# Nanobody substitutions against an archaeal Mut7-C RNase domain protein

The starting design is a nanobody that rests all three CDR loops on a largely helical surface of an archaeal Mut7-C RNase domain-containing protein.

Target: MKFLCDQMLGTLAKWMRIYGLDTFFAEGEIDDSKLIDICNKENRVMVTRDKNLISRAKRENIETIEIKTTDIDEQIMKVIKGIKIESKLILSRCILCNSLVEEVKKEKIKGKIPKKSYENNKEFWYCKKCDKIYWKGSHFENMIDKINQIKKSIEAS

Starting nanobody: QVQLVESGGGLVQAGGSLRLSCAASRYSLFTLALAWFRRAPGKEREFVAAIEWDGGSTYYADSVKGRFTISRDHAKNTVSLQMNSLRPEDTAVYYCAIQLAYGAVDDERNYSYWGQGTRVTVSA

Co-folded model of the target and the binder:
């Protein structure tokens, strides 16, 4: 399942990419007709706060997720409730450009990241488009813990 | 929305100290880290220091290691930057920022909310 976030949802789009969701983010001035075209051509779910865009997308038989809040916590909770998140896909995509990242051998990245991060981690991923290296450090683990707490809260309700 | 307010900037002589503070109107449940970045006149914005909000791990640019200390106060919802042994090269506008989306703590593109900045001037 693929998604499109409009320009008002940049932080949410990055968050969805962390979870391995293929998420196009509408940077800059992209008009509504272009957003509709992208969703049709690429079979993407429209994610937006814009009620007019939602109505238009529905008339074109585009699946929609309406975001009714500016609160990032509420936006993230809506994604967690409404979209199946597969743990094996976490950190499979670059948060900056949405490209699939590839595993890289530790010895190939020596000297390219902070020494503490290099020494404390065994697995690394690389985005060719952005020339960025990713790893699952302590603050990644903190983020996963927060998500698991939210998932437990949803299941208990 | 989250609003960040920096304070504590000013004029100080080389070798002196300043303590910057950053207060947020509130923190997202998903706050991962807070950081200080700075922009010297005519230069690009650069990373200074970051602290993980829950774990307390700290990160420093090589140029400030041993001189600057970042700390947090959960009760006051503040992050501070203690700047000792200041040099003229530390002259800059200092910005506080919050990271909500995972990524390298020293990459400004991974930060979602930014303060207006506080000016630090270090005279010879």
């Amino acid at each position: 399942m693929k998604f499109l976030c409009d320009q008002m949802l940049g932080t949410l789009a990055k968050w969805m990419r962390i979870y391995g969701l293929d998420t196009f983010f509408a940077e800059g001035e992209i008009d509504d007709s272009k957003l509709i075209d992208i969703c049709n051509k690429e079979n993407r779910v429209m994610v937006t706060r814009d009620k007019n865009l939602i109505s238009r997308a529905k008339r074109e038989n585009i699946e929609t997720i309406e975001i009714k809040t500016t609160d990032i916590d509420e936006q993230i909770m809506k994604v967690i409730k409404g979209i199946k998140i597969e743990s094996k896909l976490i950190l499979s995509r670059c948060i900056l450009c949405n490209s699939l990242v590839e595993e890289v051998k530790k010895e190939k990245i020596k000297g390219k990241i902070p020494k503490k991060s290099y020494e404390n981690n065994k697995e690394f991923w690389y985005c060719k488009k952005c020339d960025k290296i990713y790893w699952k450090g302590s603050h990644f683990e903190n983020m996963i813990d927060k998500i698991n707490q939210i998932k437990k809260s949803i299941e208990a309700s | 929305q989250v609003q960040l307010v920096e304070s504590g900037g000013g004029l100080v002589q080389a070798g002196g100290s300043l303590r910057l503070s950053c207060a947020a109107s509130r923190y997202s449940l998903f706050t991962l880290a807070l950081a200080w970045f700075r922009r010297a006149p005519g230069k690009e914005r650069e990373f200074v220091a970051a602290i993980e909000w829950d774990g307390g791990s700290t990160y420093y640019a090589d140029s400030v290691k041993g001189r600057f200390t970042i700390s947090r106060d959960h009760a006051k919802n503040t992050v501070s930057l203690q700047m000792n042994s200041l040099r003229p090269e530390d002259t800059a506008v200092y910005y506080c920022a919050i990271q909500l989306a995972y990524g390298a703590v020293d990459d400004e593109r991974n930060y979602s909310y930014w303060g207006q900045g506080t000016r630090v001037t270090v005279s010879a």

Numbering is sequential along each chain and follows no antibody scheme. CDR1 lies against target Trp15, Asp71 and Asp73, CDR2 reaches His139 and Lys146, and CDR3 covers a patch around Lys14, Ile18 and Phe140. Every structure and outcome here is computed, and none has been confirmed by experiment.

## R26G

What does CDR1 Arg26 contribute through its salt bridge to target Asp71? Predicted affinity holds about level with glycine in its place. Gly26 makes no lasting contact, so the bridge seems dispensable. The starting design remains the running best.

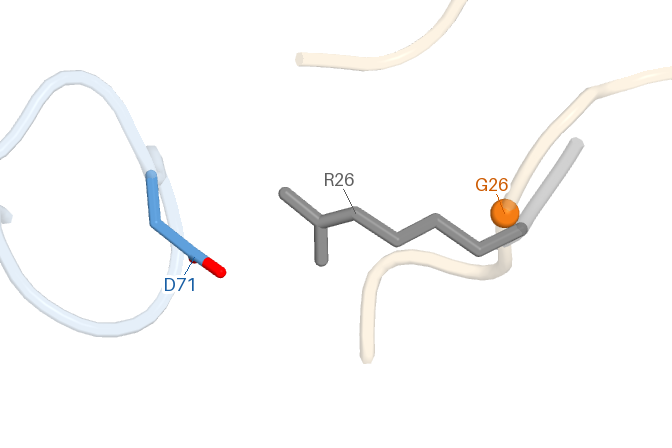
R26G beside target Asp71, with the old side chain gray, the new one orange and target residues blue. Each close-up shows one of several predicted models, with close polar atoms joined by dashes; a bond that most other predictions lack is treated as absent in the text.

## Y102F

CDR3 Tyr102 lies against target Ile18, Leu91, His139, Phe140 and Met143 and hydrogen-bonds to the backbone of Trp135 and Gly137. What happens without its hydroxyl? The candidate underperforms in silico and cannot be placed reliably. In this background, those hydrogen bonds may help seat the loop.

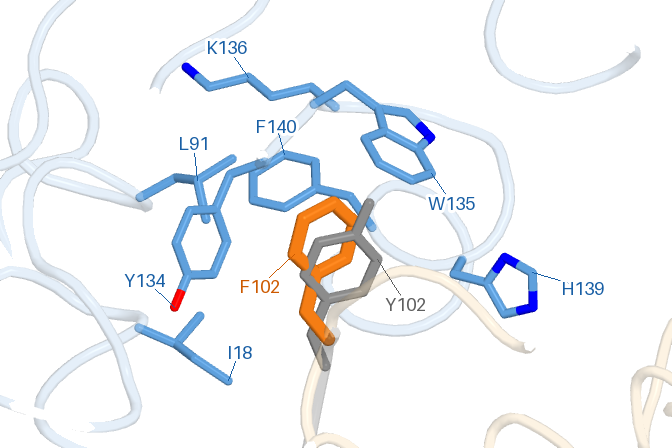
Y102F among target Ile18, Leu91, Trp135 and Phe140.

## S112G

Does glycine make a difference at CDR3 Ser112, which only grazes target Thr11? Predicted affinity falls steeply, and the binding position becomes uncertain. So faint a contact does not explain this, though glycine may loosen the loop.

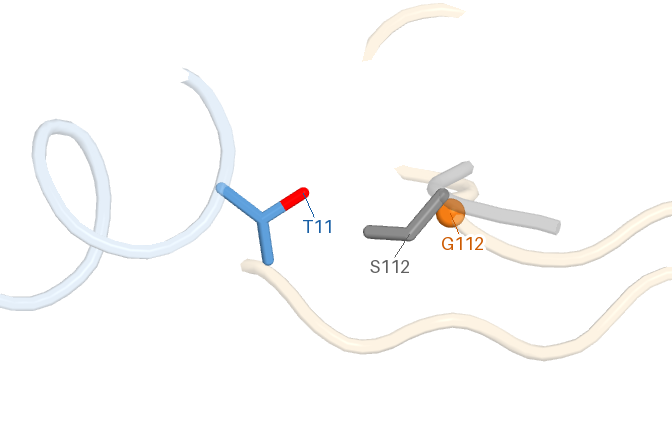
S112G near target Thr11.

## S57T

CDR2 Ser57 has no consistent partner on the target, so what does an added methyl group do? By the model, binding is about as likely as before. Thr57 merely brushes target Ser138, and the running best keeps serine.

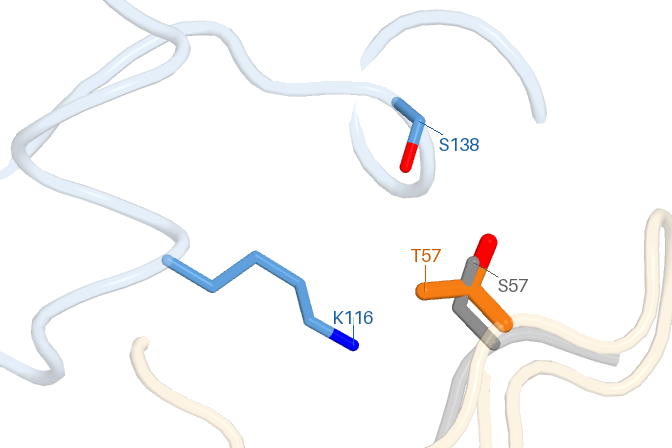
S57T near target Lys116 and Ser138.

## R26N/S28N/T31I/D54N

Nanobody Arg26 and Asp54 form salt bridges with target Asp71 and Lys146 respectively, Ser28 hydrogen-bonds to Asp73, and Thr31 skims Lys146. How does the candidate fare with all four replaced? It is far less likely to bind, by the model, and finds no dependable orientation. Removing both charges may contribute, but the substitutions cannot be judged separately.

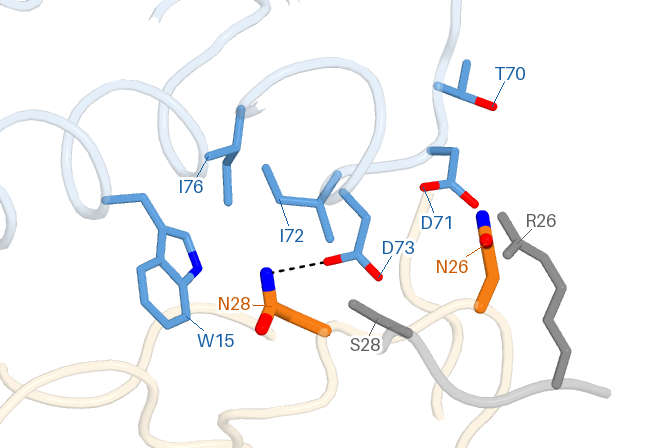
S28N and R26N near target Asp71 and Asp73.

## S28T/L32I/A101M/R109A

Nanobody Ser28 bonds to target Asp73, Leu32 touches Met143, and Ala101 touches Lys14. Nanobody Arg109 meets target Lys14 and Leu96, close to the like charge of Lys132. What follows from exchanging all four? Predicted affinity falls, with no trustworthy pose to show why.

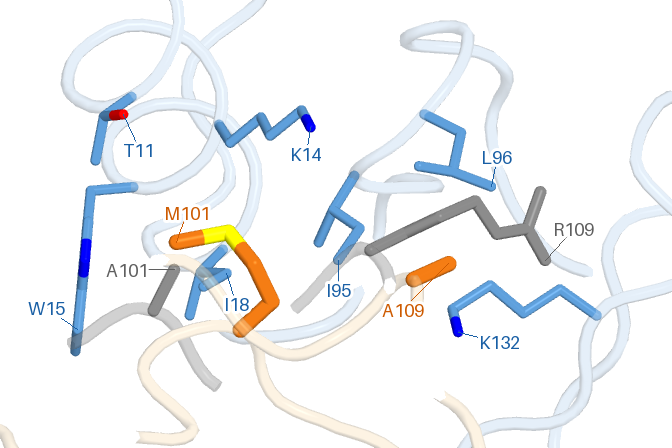
A101M and R109A near target Lys14, Leu96 and Lys132.

## L29K

CDR1 Leu29 hydrogen-bonds through its backbone to target Asp73 and Lys146. Does a positive side chain matter here? The candidate performs about the same in silico and is not carried forward. Lys29 leans on target Asp73 and keeps both bonds, which probably depend little on the side chain.

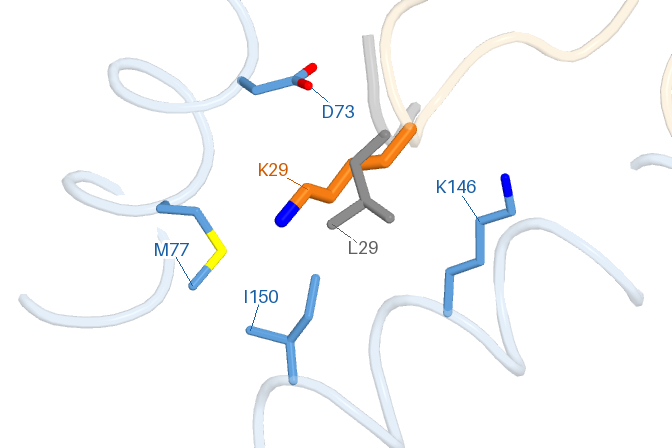
L29K near target Asp73, Lys146 and Ile150.

## L29N/Y59K/Y102L/R109H

These substitutions replace nanobody Leu29 beside target Asp73, Tyr59 just within reach of Ser138, Tyr102 against Phe140, and Arg109 against Leu96. What is their joint effect? The candidate underperforms by a wide margin in silico, and its placement is unresolved. Losing the ring at 102 is one plausible cause among several.

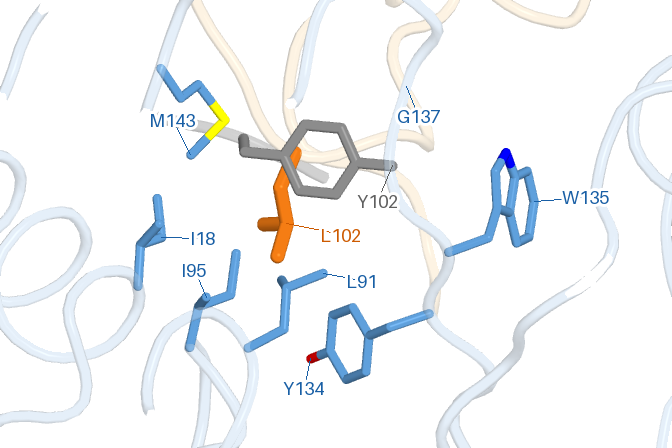
Y102L among target Ile18, Leu91, Trp135 and Met143.

## F30L

CDR1 Phe30 nestles among target Trp15, Asp73, Ile76 and Ile150. How does leucine compare? The model rates it less likely to bind and offers no firm pose. The smaller side chain probably fills this mostly hydrophobic space between helices less well.

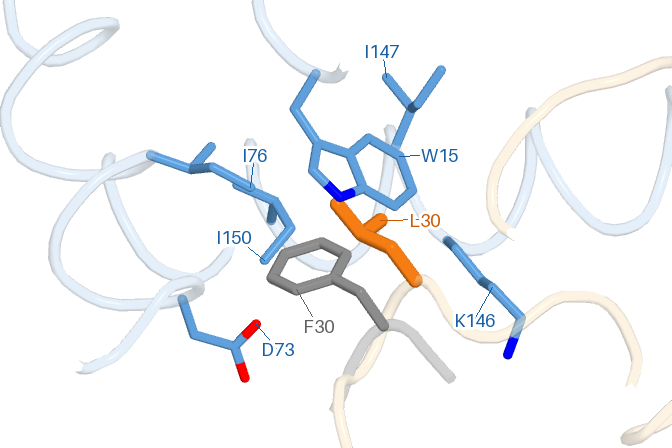
F30L among target Trp15, Ile76 and Ile150.

## L29I/F30I/A101F/Y102H

In CDR1, Leu29 bonds to target Asp73 and Lys146, and Phe30 touches Trp15. In CDR3, Ala101 rests on target Lys14, and Tyr102 sits by Phe140. What comes of reshaping both loops? Predicted affinity rises, and this candidate becomes the running best.

Nanobody Phe101 spreads across target Thr11, Lys14, Trp15, Ile18 and Ile95, while His102 retains a bond to the Trp135 backbone. Nanobody Ile29 reaches target Ile150, and Ile30 touches Trp15, Ile76 and Met143. The broader nonpolar contact at 101 may help, although no candidate isolates it.

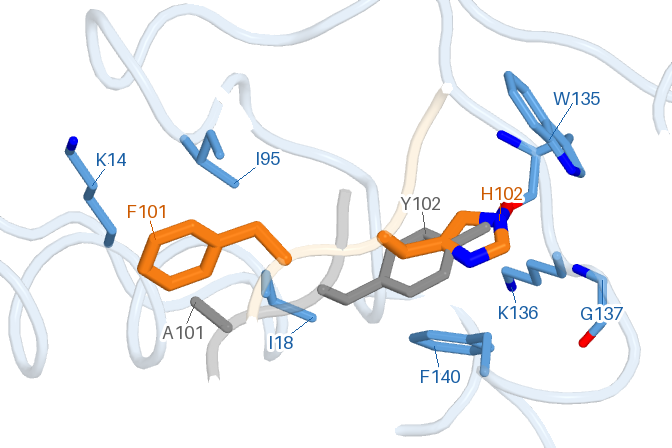
Y102H and A101F near target Lys14, Ile18, Ile95 and Trp135.

## H102F

Nanobody His102 touches target Leu91, Trp135, His139 and Phe140 and bonds to the Trp135 backbone. How does a nonpolar ring do here? The candidate outperforms the running best in silico and takes its place.

Phe102 presses against target Ile18, Phe140 and Met143, and its backbone bonds to Lys132. A largely hydrophobic pocket plausibly suits phenylalanine better than histidine. Since Y102F lowers predicted affinity in the starting design, the preference here may depend on neighboring residues.

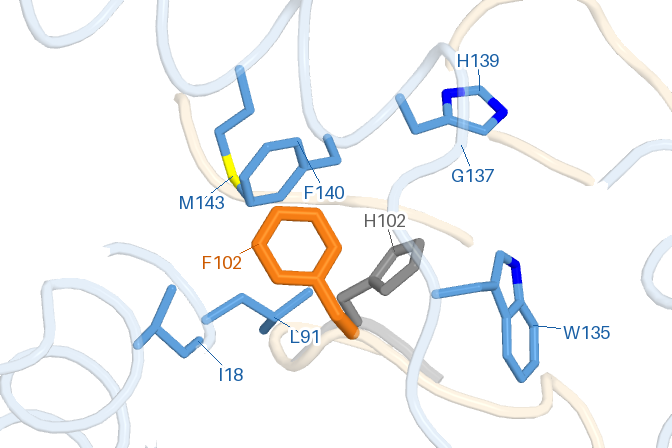
H102F among target Ile18, Phe140 and Met143.

## L32Y/L100F/G103Q/R109T

Nanobody Leu32 touches target Met143, while Leu100 and Gly103 make only glancing contacts. Nanobody Arg109 lies on target Leu96 and bonds to the backbone of Cys130 and Asp131. What do three larger residues and a shorter one bring? Predicted affinity falls sharply.

Nanobody Tyr32 meets target His139, Phe100 meets Thr11, and Gln103 meets Ile95 and Tyr134, but Thr109 only brushes Lys132. The new packing may not make up for the lost arginine contacts.

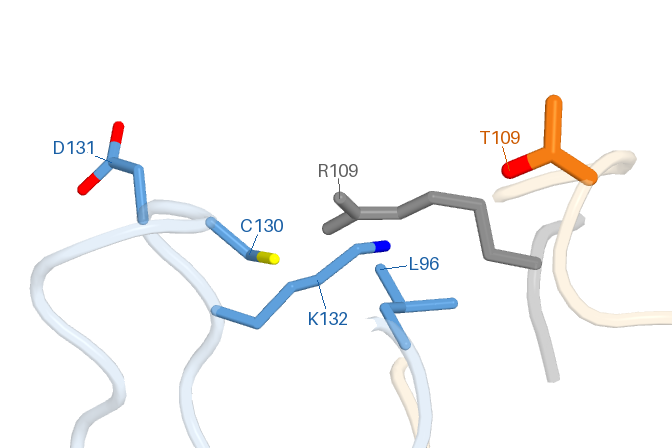
R109T near target Leu96, Cys130, Asp131 and Lys132.

## T58L/L100M/F102W/R109N

Nanobody Thr58 bonds through its backbone to target Lys116, Leu100 grazes Thr11 and Trp15, Phe102 sits by Phe140, and Arg109 holds Cys130 and Asp131. How does this set of replacements compare? By the model, the candidate is much less likely to bind.

Trp102 makes broad contact, reaching target Ile90 and Lys136, but the hydrogen bonds from positions 58 and 109 vanish. Those losses, or the bulk of tryptophan, could be responsible.

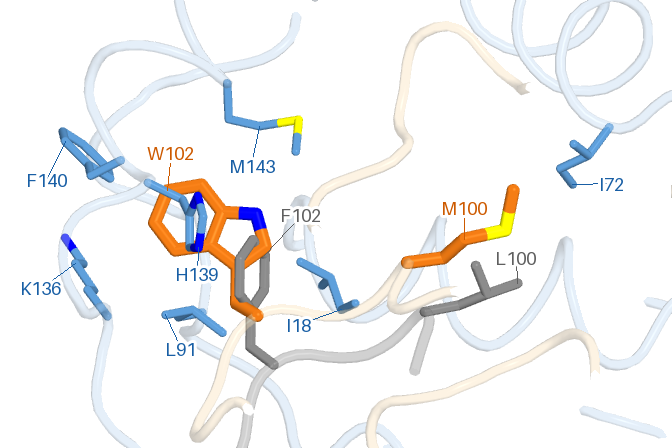
F102W and L100M near target Ile18, Ile72, Lys136 and Phe140.

## I30F

Nanobody Ile30 contacts target Trp15, Ile72, Ile76 and Met143. What if phenylalanine returns? Predicted affinity rises, giving a new running best. The ring gives up target Ile72 but extends to Lys146 and Ile150. Together with F30L, this suggests that the site prefers a broad aromatic face to a branched aliphatic group.

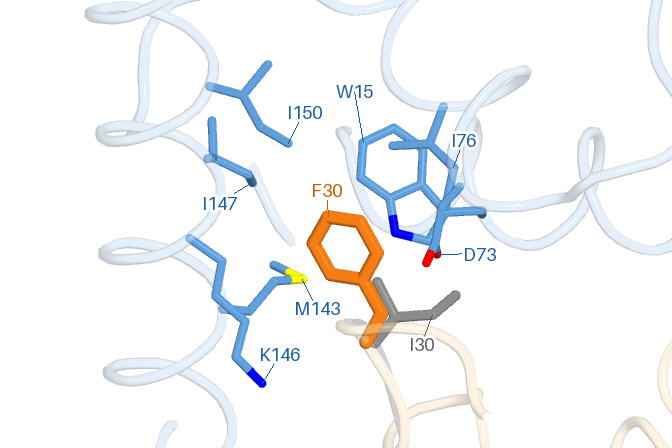
I30F among target Trp15, Ile76, Met143, Lys146 and Ile150.

## S28Y/L32N/F101W/R109Y

Nanobody Ser28 bonds to target Asp73, Leu32 touches His139, Phe101 covers the patch around Ile18, and Arg109 lies along Leu96. How are three large rings and an asparagine received? The candidate underperforms heavily in silico, with no reliable placement. Crowding or lost hydrogen bonds are possible causes.

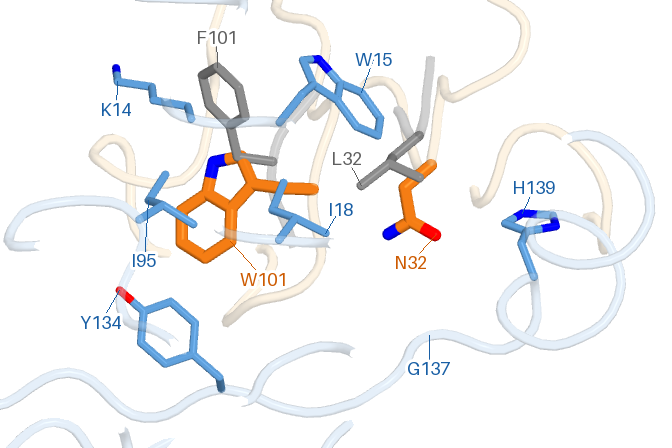
F101W and L32N near target Lys14, Ile18, Ile95 and His139.

## I29L/F101L/R109S/S112Y

Nanobody Ile29 bonds to target Asp73 and Lys146, Phe101 spans Thr11, Lys14, Ile18 and Ile95, and Arg109 holds Cys130 and Asp131. Ser112 of the nanobody has no regular partner. What happens when all four change? Binding becomes far less likely, by the model.

Leu29 keeps its backbone bonds and Tyr112 meets target Thr11, but Leu101 retains only Lys14 and Ser109 loses touch. Reduced CDR3 contact is a likely reason.

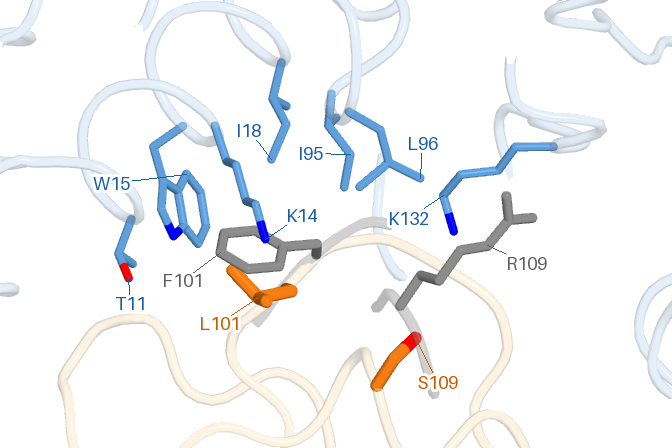
F101L and R109S near target Lys14, Ile18, Ile95 and Leu96.

## E52D/F102Y/A104P/R109A

Nanobody Glu52 and Phe102 both touch target His139, Ala104 rests on Ile113 and Pro114, and Arg109 bonds to Cys130 and Asp131. How does tyrosine at 102 fare alongside three other substitutions? Predicted affinity falls a long way.

Tyr102 regains its bonds to the backbone of target Trp135 and Gly137, and Pro104 contacts Trp135, while nanobody Asp52 and Ala109 hardly reach the surface. The missing arginine or the rigid proline may matter, so tyrosine cannot be singled out.

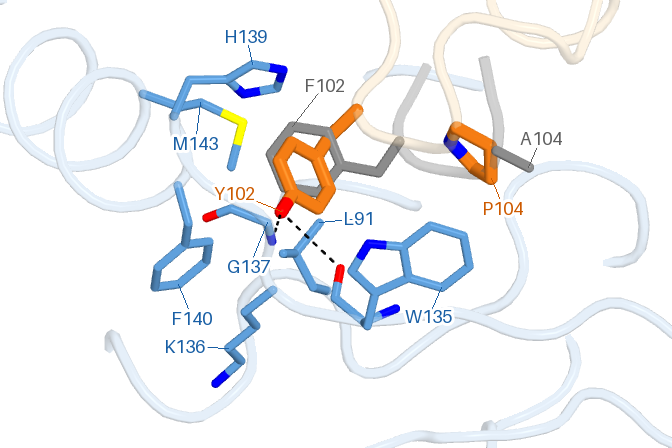
F102Y and A104P near target Trp135, Gly137 and His139.

## The resulting design

The best design overall is the I30F candidate, which differs from the start by L29I/A101F/Y102F. It far outperforms the start in silico, and its interface is predicted with confidence.

Final nanobody: QVQLVESGGGLVQAGGSLRLSCAASRYSIFTLALAWFRRAPGKEREFVAAIEWDGGSTYYADSVKGRFTISRDHAKNTVSLQMNSLRPEDTAVYYCAIQLFFGAVDDERNYSYWGQGTRVTVSA

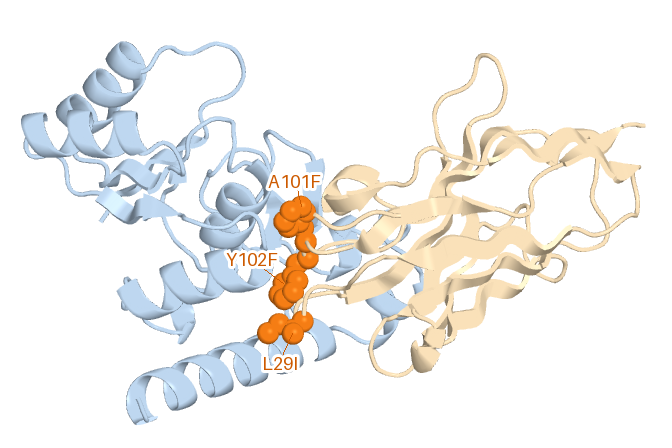
The final complex, with the target pale blue, the nanobody pale orange and side chains that differ from the start as orange spheres.

## What this target wants from a binder

The predictions favor phenylalanine at three nanobody positions: 30 against target Trp15, Ile76 and Ile150; 101 across Lys14, Ile18 and Ile95; and 102 beside Leu91, Phe140 and Met143. Single substitutions support Phe30 and, in the later background only, Phe102. The case for Phe101 rests on grouped changes.

Around this core, the favored design keeps polar links from nanobody Ser28 to target Asp73, Asp54 to Lys146, and Arg109 to the backbone of Cys130 and Asp131. Every candidate that replaces Arg109 underperforms in silico, though each carries other substitutions too.

Nanobody positions 26, 29 and 57 tolerate the single substitutions tried. The predictions argue against leucine or isoleucine at 30 and glycine at 112 and, less certainly, against tryptophan or leucine at 101 or 102.